Minibinder designs against ribose 5-phosphate isomerase B

A methionine on a target helix, with arginines all around it, marks this site on bacterial ribose 5-phosphate isomerase B. The 66-residue binder meets it with an N-terminal loop, two helices and the loop connecting them.

Target sequence: MRTVAIAGDHTAVALKAAIRQHLRGRGLAVHDLGTETSEPVDYPDTAAAVAKQVARREADAGIVIDGAGLGSAIAANKIDGVRAAMCTTRTLARYAREHNGANVLALGATLLTPDDALAIVDTFLGTAMREPRYMRRLAKIRQLEERQG

Starting binder: MDKLDKEELKDLIEFIINNRALNIDLSDEEHREIIIRVIKEAGYDTSDYKPKYSLEEVLDYIDKLK

Backbone model:
Amino acid sequence: MRTVAIAGDHTAVALKAAIRQHLRGRGLAVHDLGTETSEPVDYPDTAAAVAKQVARREADAGIVIDGAGLGSAIAANKIDGVRAAMCTTRTLARYAREHNGANVLALGATLLTPDDALAIVDTFLGTAMREPRYMRRLAKIRQLEERQG
Amino acid sequence: MDKLDKEELKDLIEFIINNRALNIDLSDEEHREIIIRVIKEAGYDTSDYKPKYSLEEVLDYIDKLK
């Protein structure tokens, strides 16, 4: 894990900045794709920017933030090759990685303290999938994308 | 778990090794063991499996399975 793409809508500016600083302090490259002000932006645009970098292998993982994180997860999942998971706990972050091979983390700025968000981020980025049966399920998710596209 | 035919198994192995989110590196012994387990769980005997360090080597092994 070397490069993380991050974006958030206008509700997420402070949390995104805290996460960016945290990741850079740990030696990760961080591609911050916006937004930086309180001017309203549409969460599908910020989610798509991150999801596309992950799908194009320009980042190893992505983090998308909006008010609740749900819309960003929905939007990111429309990009083939992306598996976005909204996580409100460290346990969900571990499960999303270990069982589901998620490559984009969605966070709700209104649902999380900064400390909880940082713990979720660390768990998400630090957990790996190792069980063959979960890997087979990921391949089936990929097949769904191919059949529709 | 249902047995995969060889073509299905090769497709799965390619997906696993090429998926960056899984971060499989065949230079790592633990990662090589994961690949062996995938083949076993797909229904094949791997008792003769010797270490392999590239996708091509793994695919060649699968082609020769009985």

All structures and effects on binding here are computed, so they are plausible guesses and not measurements. The methionine is target M135, initially touched by binder I16, L22 and I34. Each design alters the best binder so far, called the parent.

Design 1 makes H31Y and I34Y in helix 2. Binder H31 hydrogen-bonds to target R130, and I34 rests against target R130 and M135. With these changes, the binder is predicted to bind less readily. The complex has no reliable arrangement. The larger rings may crowd R130, but neither change is isolated.

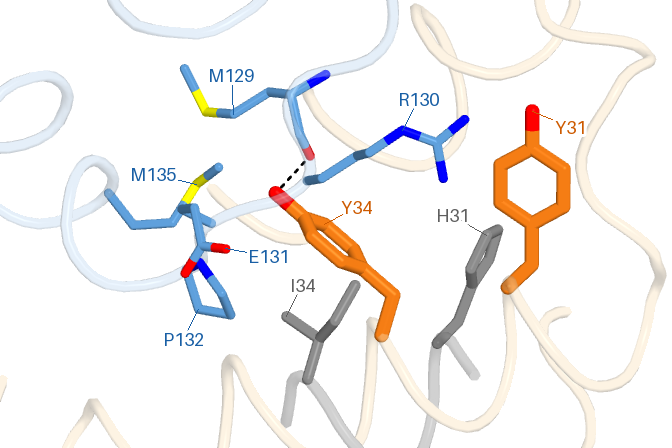
H31Y and I34Y near target R130 and M135, with old side chains in gray, new ones in orange and target residues in blue. Dashes in these pictures mark polar contacts in a single prediction; the text goes by what most predictions agree on, which may be fewer bonds.

Design 2 makes N23M in the connecting loop, where the asparagine only grazes target R130. Predicted binding is far better than the parent's. Binder M23 lies against target M1, and a backbone hydrogen bond links it to target R130. A long, flexible nonpolar side chain probably reaches a surface that asparagine cannot use, steadying the loop. This becomes the parent.

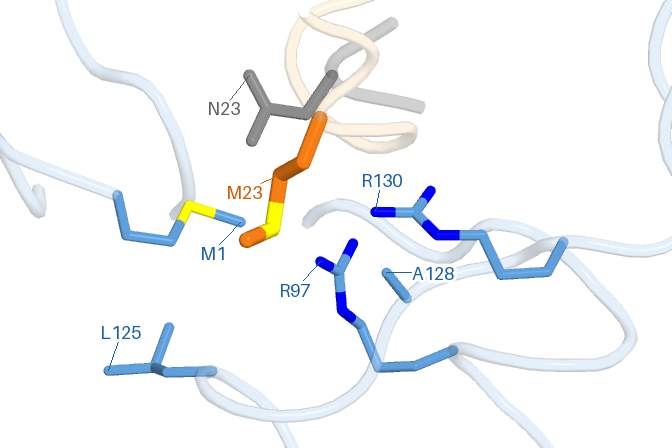
N23M with target M1, R97 and R130.

Design 3 combines D2E and R20F. Binder D2 has a backbone hydrogen bond with target R136. R20, in the connecting loop, forms a salt bridge with target D60 and, despite their like charges, leans on target R57 and hydrogen-bonds to its backbone. Set against the parent, this variant is a far weaker binder in the prediction. Its placement is uncertain, and the loss of the arginine's polar contacts is a plausible cause.

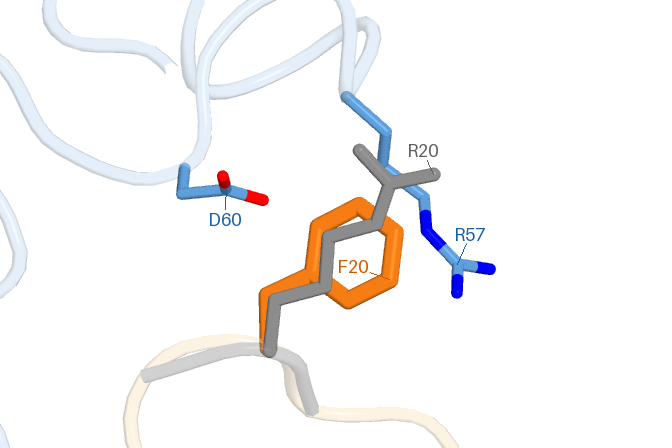
R20F beside target R57 and D60.

Design 4 pairs L12F with R20S. L12, in helix 1, touches target R136, while R20 holds target R57 and D60. The binder is now expected to bind far less readily. No dependable contacts emerge. Serine is too short and lacks the charge to replace arginine, though the added bulk at position 12 could also matter.

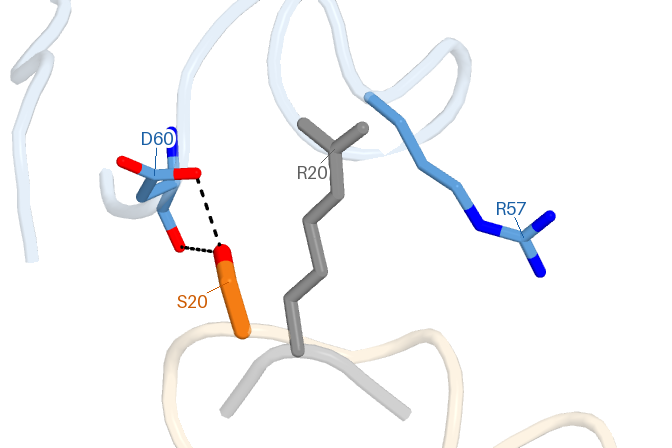
R20S beside target R57 and D60.

Design 5 makes I16V, shortening a helix 1 side chain that rests on target M135. Computed binding is far worse than the parent's. The binder cannot be placed with confidence, which suggests that this particular parent depends on isoleucine's extra reach toward M135.

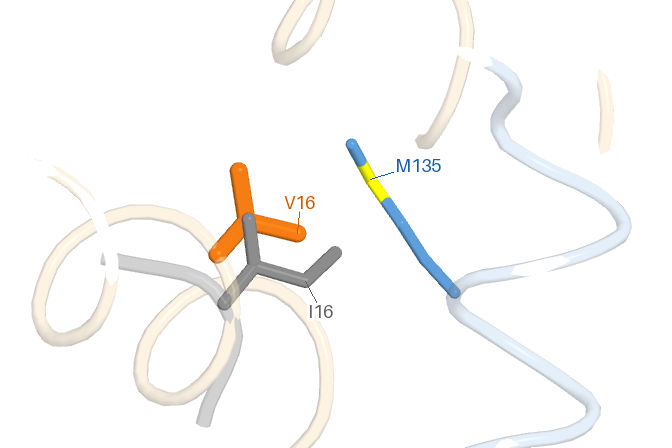
I16V near target M135, with the variant laid onto the parent's pose.

Design 6 makes R20F alone, replacing the partner of target R57 and D60. The variant is predicted to be a far weaker binder than the parent. Its position is unresolved, so R20F is enough to do this without D2E. A phenyl ring offers neither charge nor a hydrogen-bond donor, and the same lack of charge may underlie the serine result.

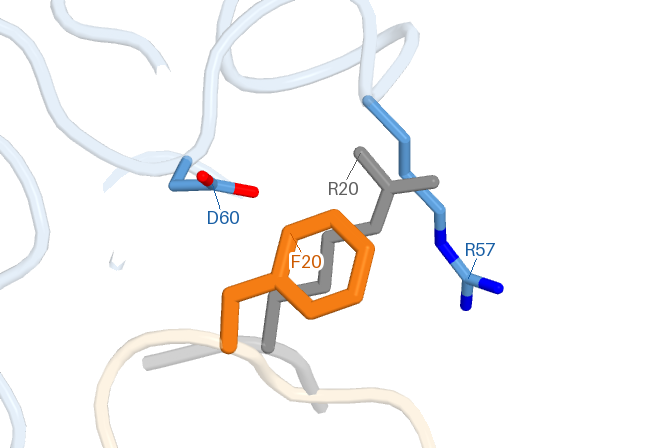
The single change R20F with target R57 and D60.

Design 7 combines N19D and I34V. N19, in the connecting loop, brushes target R83 and L138, and I34 contacts target R130 and M135. In the model, the binder now binds far more readily. D19 forms a salt bridge with target R83, while V34 keeps the isoleucine's partners. The new charge pair is the likelier explanation on so basic a surface, although neither change is tested alone. Both join N23M in the parent.

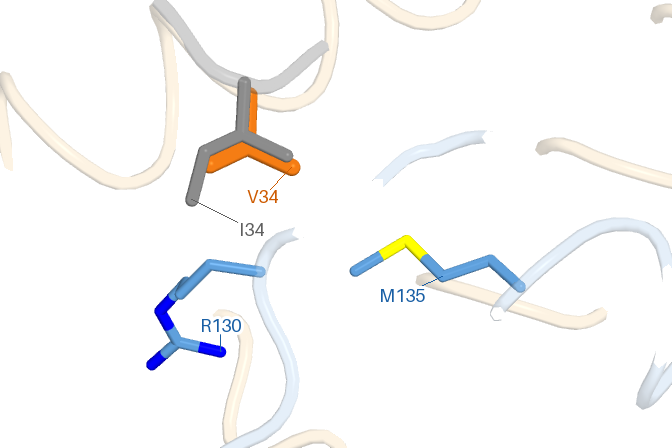
I34V with target R130 and M135.

Design 8 makes L4Y and A42D. L4, in the N-terminal loop, lies against target R136, which A42 in helix 2 only just reaches. Expected binding is far worse than the parent's. The prediction settles on no clear complex, so contacts cannot explain the result. An acid placed near an arginine is evidently no guarantee of a gain, at least alongside L4Y.

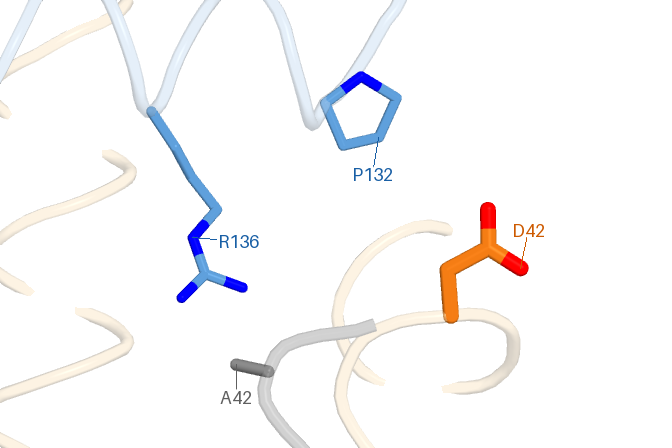
A42D near target P132 and R136, with the variant laid onto the parent's pose.

Design 9 makes L22H in the connecting loop. The leucine nestles against target M129 and L138 and has a backbone hydrogen bond with target R130. Compared with the parent, the variant is modelled as a far weaker binder. H22 keeps that bond, touches target R97, G101, A128 and M129, and hydrogen-bonds to the M129 backbone, but it leaves L138. The added polar contacts apparently do not repay the lost nonpolar fit.

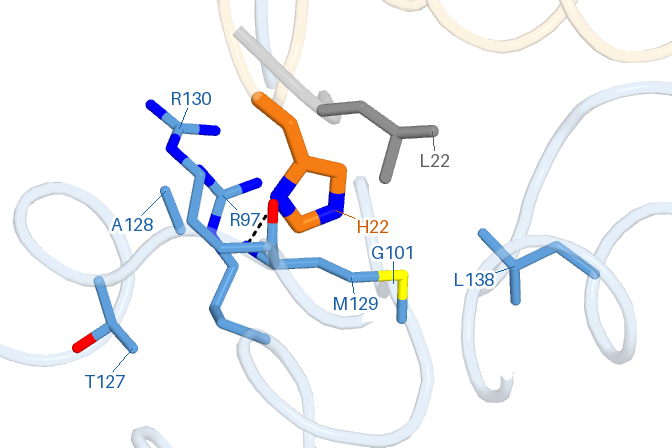
L22H among target R97, G101, M129, R130 and L138.

Design 10 pairs L22F with H31Y, replacing the leucine at target M129 and L138 and the histidine bonded to target R130. The binder is predicted to bind less readily. F22 reaches target G101, M129, M135 and L138, but Y31 finds no stable partner. Some packing is gained elsewhere, while binder R20 loses target R57 and binder D2 loses its bond to target R136. The lost hydrogen bonds may outweigh the extra packing.

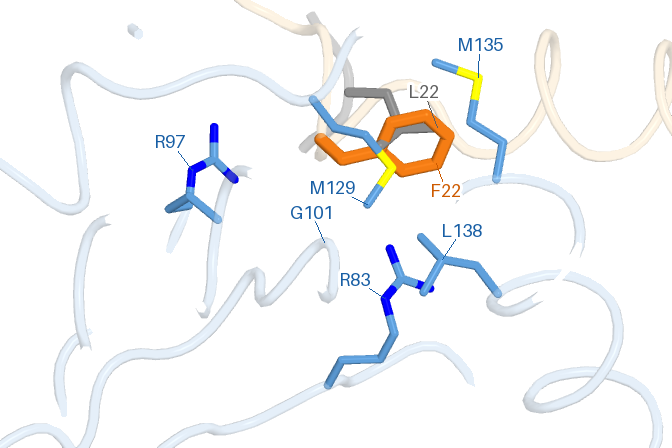
L22F among target G101, M129, M135 and L138.

Design 11 makes F15L and I16V in helix 1. F15 covers target L138, A139 and R142, and I16 touches target M135. Modelled binding is better than the parent's. Both smaller residues keep those partners. Binder L12 now reaches target M135 and binder E14 forms a salt bridge with target R142, though V34 loses target R130. I16V alone was very costly in an earlier parent, so context matters: perhaps leucine at 15 lets the helix settle close enough for valine. Both changes carry forward.

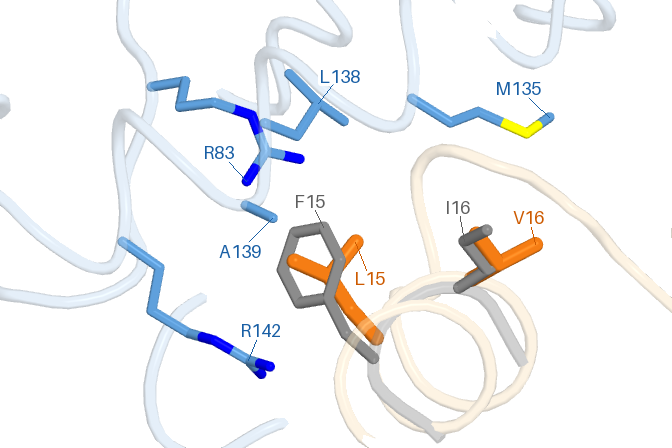
F15L and I16V facing target M135, L138, A139 and R142.

Design 12 combines M23L and V34L. M23 contacts target M1 and R130, and V34 sits against target M135. This variant is computed to be a far weaker binder than the parent. L34 still meets M135, but L23 has no lasting contact and the binder shifts, breaking the salt bridge from its E14 to target R142. Branched leucine may lack methionine's reach, or the larger residue at 34 may displace the binder.

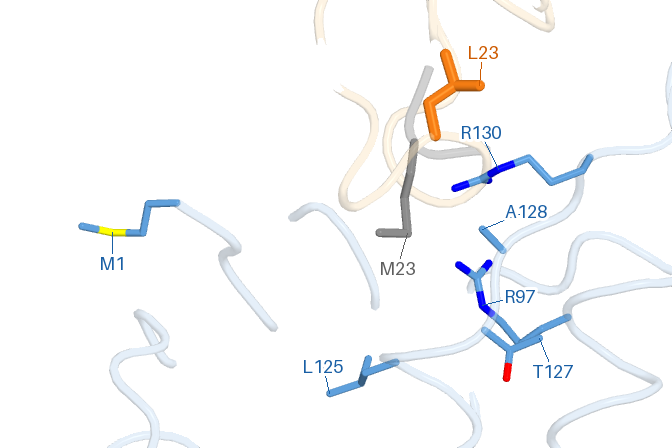
M23L with target M1, R97 and R130.

Design 13 makes I24E and V38P. Loop residue I24 skims target R130, and V38 in helix 2 rests on target P132. The binder is now expected to bind far less readily. No trustworthy pose results. Proline probably disturbs the helix, although the new charge at 24 may contribute.

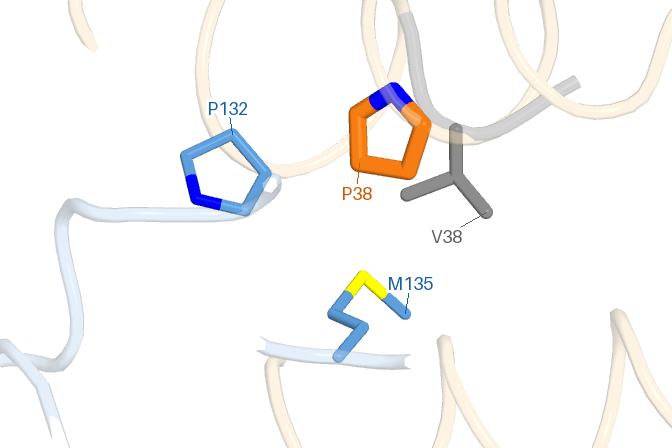
V38P near target P132 and M135.

Design 14 pairs M1E with E41V. The binder's own M1 lies against target R133 and R136, and E41 in helix 2 touches target P132. Predicted binding is worse than the parent's. E1 hardly reaches R136, while V41 keeps P132 and gains a backbone hydrogen bond with R136. Binder L12 loses target M135. Reduced packing or the missing acid at 41 could account for the decline.

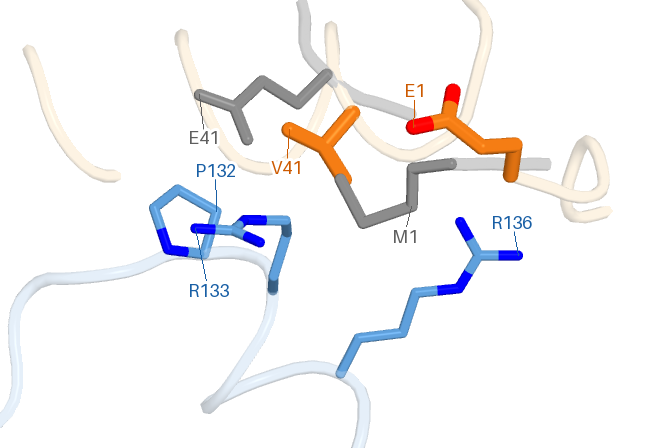
M1E and E41V around target P132, R133 and R136.

Design 15 makes E41K, reversing the charge of a residue that touches target P132. Against the parent, this variant is a far weaker binder by prediction. K41 still touches P132, and binder L22 trades target M129 for M135. These contacts explain little, but repulsion from nearby target arginines such as R133 is plausible.

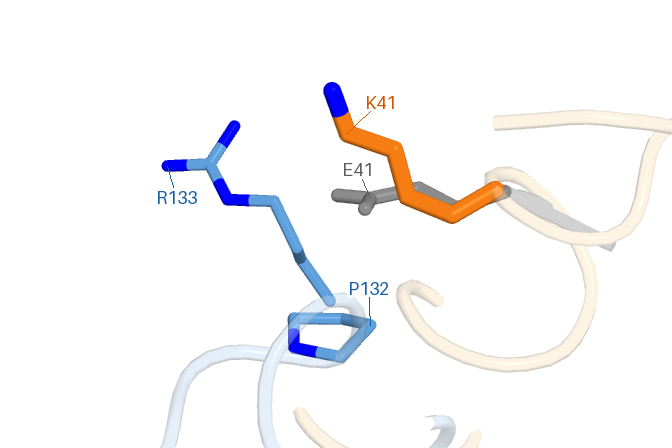
E41K beside target P132 and R133.

Design 16 combines A21Y and V38M. A21, in the connecting loop, touches target N103 and has a backbone hydrogen bond with target R97, while V38 meets target P132. The modelled binder now binds far less readily. It has no well-defined placement. Both side chains grow, and either may be too large for its space.

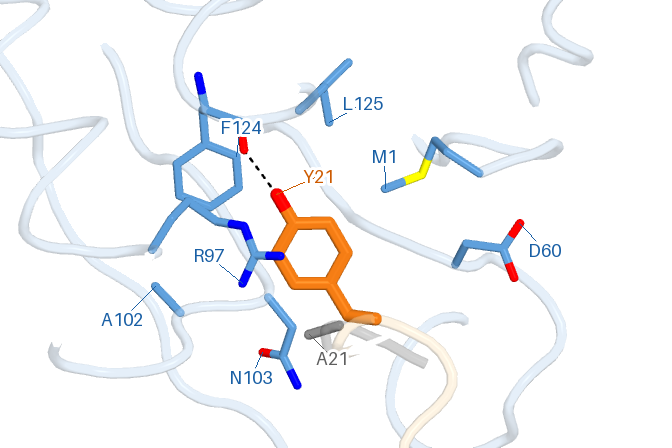
A21Y among target D60, R97, A102 and N103.

The best overall is design 11, carrying F15L, I16V, N19D, N23M and I34V. Its interface is confidently modelled, and it is predicted to bind far better than the starting binder.

Final binder: MDKLDKEELKDLIELVINDRALMIDLSDEEHREVIIRVIKEAGYDTSDYKPKYSLEEVLDYIDKLK

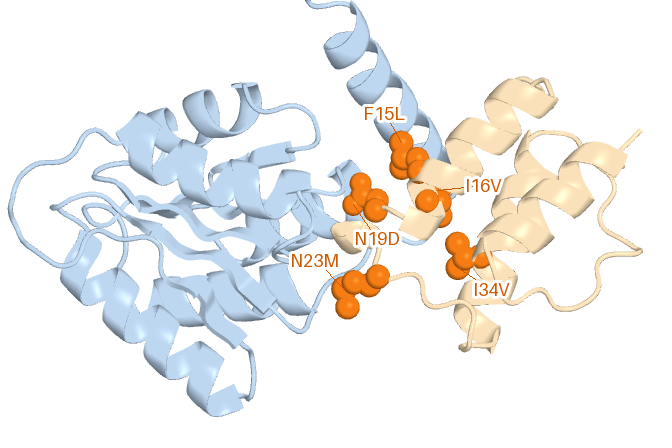
The final complex, with the target in pale blue, the binder in pale orange and side chains that differ from the start as orange spheres.

The predictions favor a binder with a compact nonpolar face and well-placed charges around it. Binder L12, V16 and V34 surround target M135, L15 and L22 cover target L138, and V38 meets target P132. Valine at 16 is favored only in combination with other changes. The connecting loop does best with an acid at 19 for target R83, arginine at 20 for target D60 and the R57 backbone, leucine at 22, and methionine at 23 for target M1. At the rim, the favored design pairs E14 with target R142 and H31 with target R130, and keeps glutamate at 41.

The clearest things to avoid are losing binder R20, putting histidine at 22 and putting lysine at 41. Paired changes also argue, less firmly, against proline in helix 2 and bulky aromatics at binder positions 4, 21, 31 and 34.